Q: The target is cyclohexyl-isocyanide hydratase from the Terrabacteria group: MDIRRLTSEDAVSYRALRLRSLQENPEAFLVTYDSEVSKPIEEIQHKLQPSSKRFTLGCFDKQELVGMVTFVREQHLKTIHKGNIYAMYVSPSCRGQKIGKALMKELVQRASVLEGLEQIGLTVISENRAAKQLYISLGFTVCGLEKNALKYEGQYWDEEKMVLELD

The starting design is an 80-residue minibinder: GDDEEEEELAEILSAQARQLFSLAKARGFDKMSPEKQAAITANFDVISDFLDLYDEPGRFDSSDLREFAVAIFRIRQLLQ

Co-folded model of the target and the binder:
């Protein structure tokens, strides 16, 4: 297992894993399968270029991308001290190998050296106890609850907002 | 700006902005001068930042929308 920053050369692998995540857990992500599949590959290639504002980490089992997570810094002057995590996904065949924890640790480490960053935020479906326990173990604390935050196929999910304060 | 008018404009511009990525490729981005590539890329950075805000509703303001619109315009000028 190897964790590295994704680049534009990983765009096809990224799209494949992203689409798989949206098929398996559509309620876990705001973006829809149809929206993602319609994006031009060049948009994905641009998004995967590393910058001071955004990076995506991938976990590889040999040549296969099996996990991913994205960090995006907020860009508004009053919120630029914050960044957010999203698109966290680990392939079912690789679960139980602590890949999610390894991805999150690497993300926090890389984010913590960014100048002026003070907080990392995320949202998680309230029912996802495993993810919440992972984030708590990394120092995230719950700071909000949004009832019925997502509606999909006639069903509702609550979302919890969690924040890690950086030293 | 009126919040409803700004949201409608953001939706229209977001659809247009996504098309610019493939348009740049079709217009030979890979064969452009390094200076022109850098100028286009800088404006795609602005576009990508806005699309991140737009995909999370209620997170942009009129300053974000103006920068977004200017970046779209600049890419179109550079691709002519």
């Amino acid at each position: 297992m190897d964790i590295r920053r994704l680049t534009s050369e990983d765009a096809v692998s990224y799209r494949a894993l992203r689409l798989r995540s949206l098929q398996e857990n559509p309620e876990a992500f705001l973006v829809t399968y149809d929206s993602e599949v319609s994006k031009p590959i060049e948009e994905i290639q641009h998004k995967l270029q590393p910058s001071s504002k955004r990076f995506t980490l991938g976990c590889f089992d040999k040549q296969e991308l099996v996990g991913m997570v994205t960090f995006v810094r907020e860009q508004h002057l009053k919120t630029i001290h914050k960044g957010n995590i999203y698109a966290m996904y680990v392939s079912p065949s690789c679960r139980g190998q602590k890949i999610g924890k390894a991805l999150m640790k690497e993300l926090v480490q890389r984010a913590s050296v960014l100048e002026g960053l003070e907080q990392i935020g995320l949202t998680v479906i309230s029912e996802n106890r495993a993810a919440k326990q992972l984030y708590i173990s990394l120092g995230f604390t719950v700071c909000g609850l949004e009832k019925n935050a997502l509606k999909y196929e006639g069903q509702y999910w609550d979302e919890e907002k969690m924040v890690l304060e950086l030293d | 700006g009126d919040d409803e008018e700004e949201e409608e404009l953001a939706e229209i511009l977001s659809a247009q902005a996504r098309q610019l990525f493939s348009l740049a490729k079709a217009r030979g981005f890979d064969k452009m001068s390094p200076e022109k590539q850098a100028a286009i890329t800088a404006n795609f950075d602005v576009i990508s930042d806005f699309l991140d805000l737009y995909d999370e509703p209620g997170r942009f303001d009129s300053s974000d929308l103006r920068e977004f619109a200017v970046a779209i315009f600049r890419i179109r000028q550079l691709l002519q």

What is the site like?

A: It is rich in charges. Binder helix 1 sets F21 against target E42, E43 and H46, and binder R18 pairs with target E43. From helix 2, D45 hydrogen-bonds to target H46, while D49 and D52 form salt bridges among target K47, K53 and R54. These structures and all the binding effects are computed predictions, however plausible, and none is measured.

Q: Each round builds on the best design so far, the reference. What do F21L, D55E and D64Q do? F21 lies on target E42, E43 and H46, D55 grazes target L30 and K39, and D64, in helix 3, just reaches target H76.

A: The predicted effect is negative, so the start remains the reference. No reliable bound structure emerges. Losing the aromatic ring may matter, but the three edits cannot be separated.

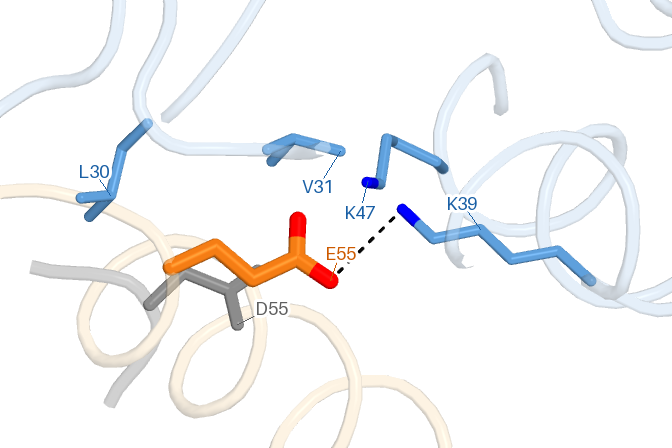
Binder edit D55E, with the old side chain gray, the new one orange, and target L30, V31, K39 and K47 blue. These views use one predicted model apiece and draw its polar contacts as dashes; the text goes by what most predictions agree on, which may be fewer bonds.

Q: What about K25G, L51I and D52N? K25 leans on target E42, L51 brushes target E43, and D52 pairs with target K47 and R54.

A: Predicted affinity decreases, and the edits are dropped. The binder's placement is uncertain. Asparagine lacks the charge for those salt bridges and glycine can loosen a helix, so either could contribute.

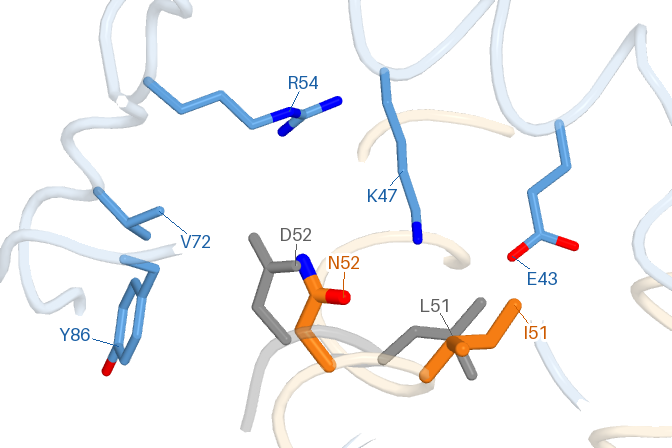
D52N and L51I with target E43, K47, R54, V72 and Y86.

Q: And L51I with D61H? L51 and the loop residue D61 only skim target E43 and H76, respectively.

A: This is a poorer predicted binder, so the reference stands. There is no dependable model of the complex, and such faint original contacts do not explain the loss.

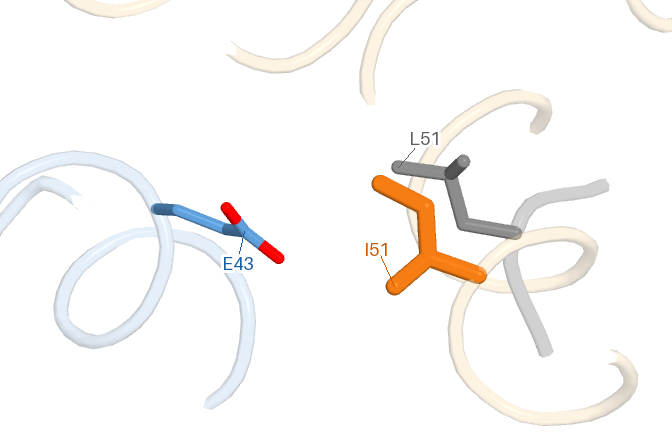
L51I beside target E43.

Q: Suppose F21M alone replaces the ring lying across target E42, E43 and H46?

A: That is predicted to weaken binding, and F21 stays. The binder settles into no convincing position. Methionine and the earlier leucine are both hydrophobic, which suggests that this patch favors the ring's broad, flat shape.

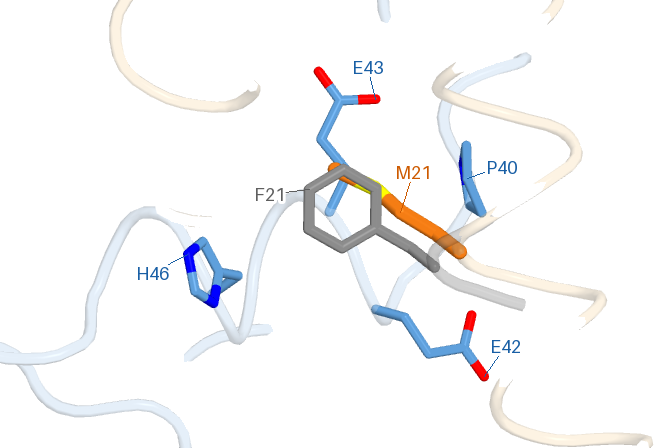
F21M with target P40, E42, E43 and H46.

Q: How do E11A and E56Y fare? E11, in helix 1, has no lasting target contact, and E56, ending helix 2, grazes target L30 and Y86.

A: Predicted affinity increases, and both enter the reference. Y56 hydrogen-bonds to target K47 and rests against it and target Y86, though binder F44 loses its backbone hydrogen bond to target H46. A11 stays out of the interface, so the tyrosine, offering both a ring and a hydroxyl, is the likelier cause, but it is not isolated.

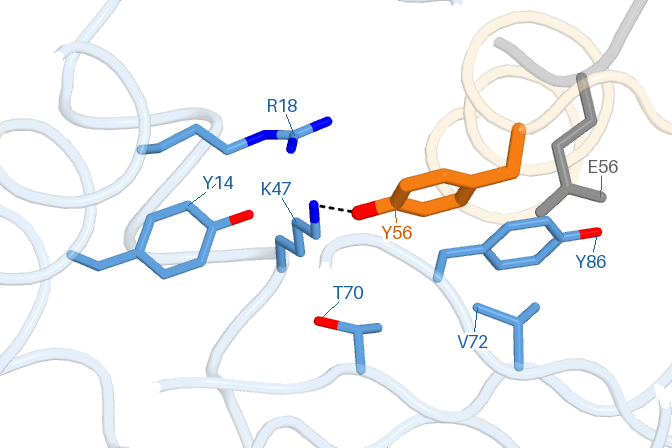
E56Y, with the old binder laid onto the new pose, among target Y14, R18, K47, T70, V72 and Y86.

Q: What of F44L and S48T in helix 2? F44 sits against target H46, while S48 hardly reaches target H46 and R54.

A: The pair makes a better predicted binder and is kept. L44 and T48 both lie against target H46, although binder R18 loses contact with target P40 and binder S22 loses a hydrogen bond to target E42. Threonine's extra methyl may improve the fit, but either edit could be responsible.

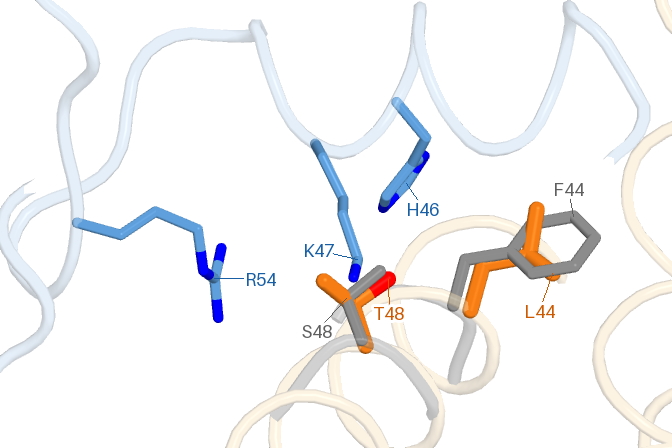
S48T and F44L with target H46, K47 and R54.

Q: Next come S22K, L44Q and Y56E. S22, in helix 1, skims target P40 and E42, L44 meets target H46, and Y56 now rests on target V72 and Y86. What happens?

A: Together they are predicted to weaken binding, and none is kept. K22 contacts target P40, Q44 hydrogen-bonds to target H46, and E56 pairs with target R18 while touching target V31 and Y86. Losing the tyrosine ring and binder D49's backbone hydrogen bond to target Q75 may outweigh those gains.

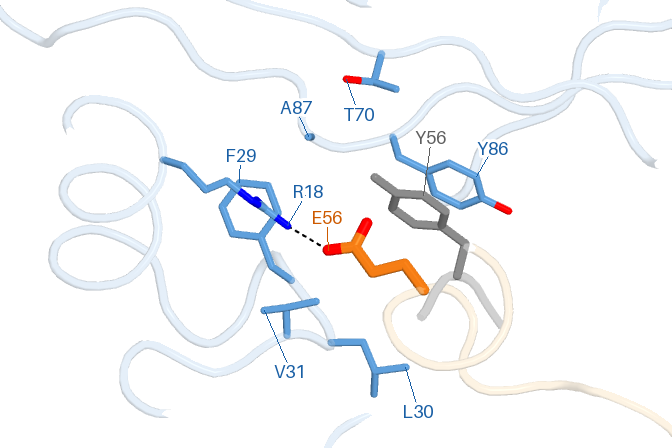
Y56E with target R18, L30, V31, T70 and Y86.

Q: What if Y56E, at that contact with target V72 and Y86, comes with D64E, where aspartate hydrogen-bonds to target H76?

A: Predicted affinity decreases sharply, leaving the reference unchanged. E64 keeps the hydrogen bond and E56 again pairs with target R18. Binder D52 gains a salt bridge to target K47 but leaves target V72, and binder D49 lets go of target Q75. Added charge pairs seem a poor substitute for close packing here.

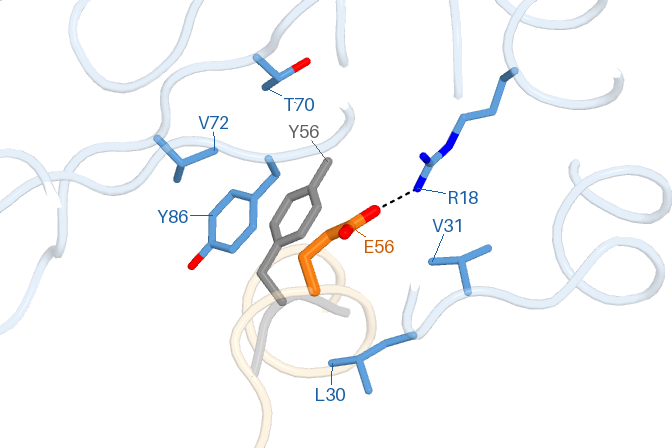
Y56E among target R18, L30, V31, T70, V72 and Y86.

Q: And Q19A, T48I and Y56E? Q19, in helix 1, has no regular partner, T48 touches target H46, and Y56 covers target V72 and Y86.

A: The predicted effect is strongly negative, and all are discarded. With no trustworthy bound structure, the cause is unclear, though the preceding rounds make Y56E a suspect.

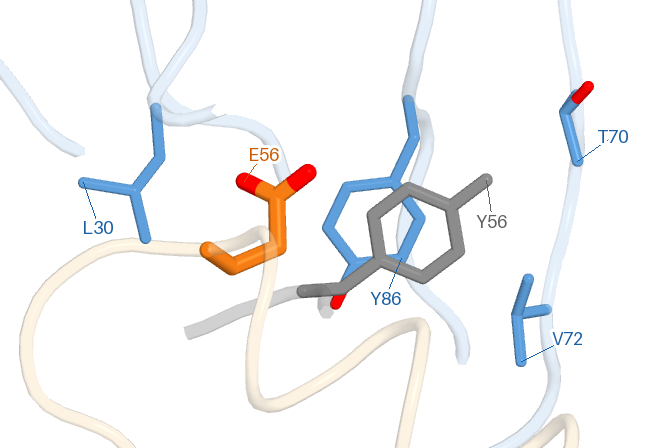
Y56E near target L30, T70, V72 and Y86.

Q: How about T48S with Y56E, putting the starting residues back at those same two contacts?

A: The result is a poorer predicted binder and is set aside. S48 only brushes target H46 and K47, while E56 meets target R18 and V31. Binder D52 gains its bridge to target K47, but binder K25 loses one to target E42, and D49 again leaves target Q75. Looser packing along helix 2 is a plausible reason.

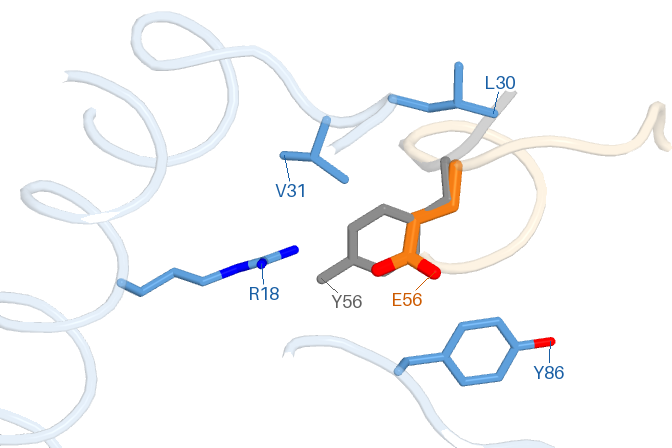
Y56E, with the old binder laid onto the new pose, beside target R18, L30, V31 and Y86.

Q: What does T48M do alone, given that the threonine rests on target H46?

A: It is predicted to strengthen binding and joins the reference. M48 reaches target E43, H46, K47 and R54. Its long, flexible, nonpolar side chain probably fills space between the histidine and the carbon stems of the charged residues, which shorter side chains cannot span.

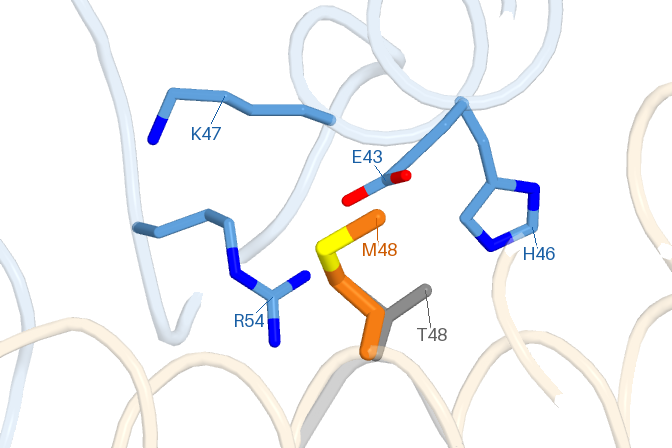
T48M with target E43, H46, K47 and R54.

Q: And A15P with S22A in helix 1? A15 makes no persistent target contact, and S22 lightly touches target P40 and E42.

A: The predicted effect is positive, and both carry forward. A22 nestles against target P40, whose nonpolar ring may suit a methyl better than a hydroxyl. P15 finds no partner, and proline usually strains a helix, so its contribution is unclear.

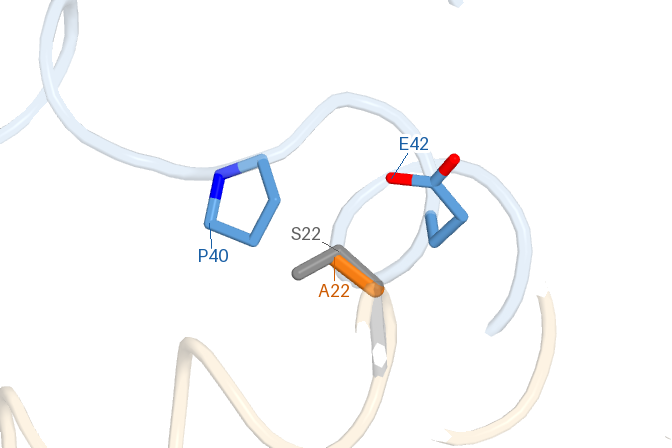
S22A beside target P40 and E42.

Q: What about P57Q? This proline, in the loop after helix 2, has no stable contact with the target.

A: It gives a much poorer predicted binder, so P57 stays. The complex cannot be modelled with confidence, and contacts do not explain the drop. Proline's rigidity may shape the loop and position neighboring Y56.

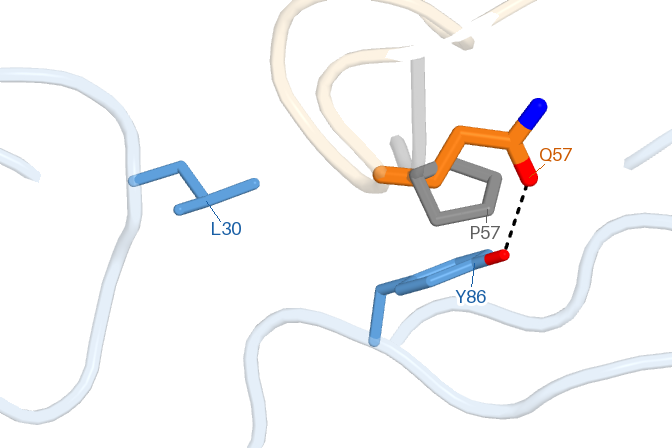
P57Q with target L30 and Y86.

Q: What follows from T41E, D61S and I75V? T41 in helix 2 and I75 in helix 3 lack steady target partners, and D61 grazes target H76.

A: Predicted affinity increases, and all three are kept. E41 just reaches target H46 and Q49, while S61 and V75 make no lasting contact. Binder D55 settles onto target V31, and Y56 regains target V72. A small shift in seating may be responsible, but no single edit can be credited.

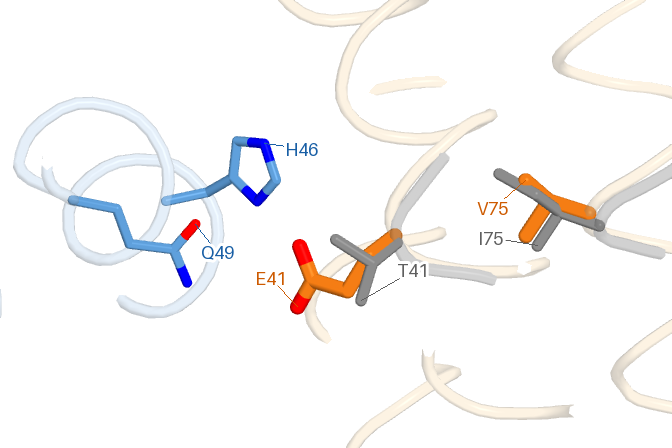
T41E and I75V, shown with target H46 and Q49.

Q: And K25W with L44K? K25 leans on target E42, and L44 now only skims target H46.

A: They are predicted to weaken binding greatly, and the reference holds. No clear binding arrangement emerges. Tryptophan may be too bulky and removes a positive charge beside a glutamate, while the new lysine may be unwelcome near the target's basic patch.

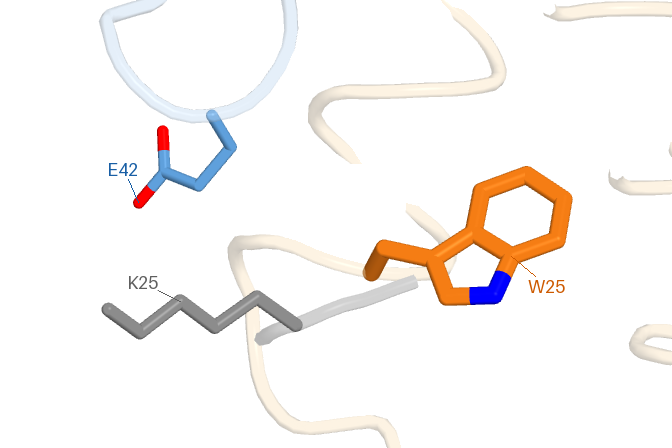
K25W beside target E42.

Q: Which design is best overall?

A: The current reference, a far better predicted binder than the start, with a confidently modelled interface. It carries E11A, A15P, S22A, T41E, F44L, S48M, E56Y, D61S and I75V: GDDEEEEELAAILSPQARQLFALAKARGFDKMSPEKQAAIEANLDVIMDFLDLYDYPGRFSSSDLREFAVAIFRVRQLLQ

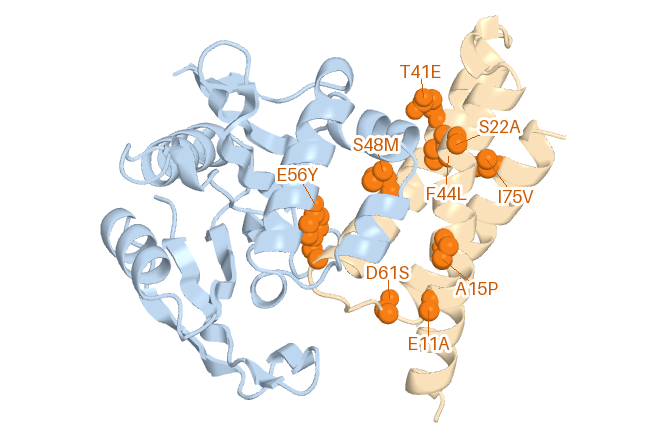
The whole final complex, with the target pale blue, the binder pale orange, and side chains that differ from the start as orange spheres.

Q: What does this target want from a binder?

A: The predictions favor snug packing amid complementary charges. On binder helix 1, that means aromatic F21 across target E42, E43 and H46, small A22 at target P40, and basic R18 and K25 by the target's glutamates. On helix 2, they favor long, nonpolar M48, a hydrogen bond from D45 to target H46, acidic D49 and D52 facing the target's K53 and R54 patch, and Y56 against target K47, V72 and Y86, followed by rigid P57.

Single edits support F21, M48 and P57, while the rest is inferred from contacts and grouped edits. The predictions argue against replacing the ring at binder position 21 or the proline at 57, and probably against trading Y56 for glutamate, even when that buys a salt bridge.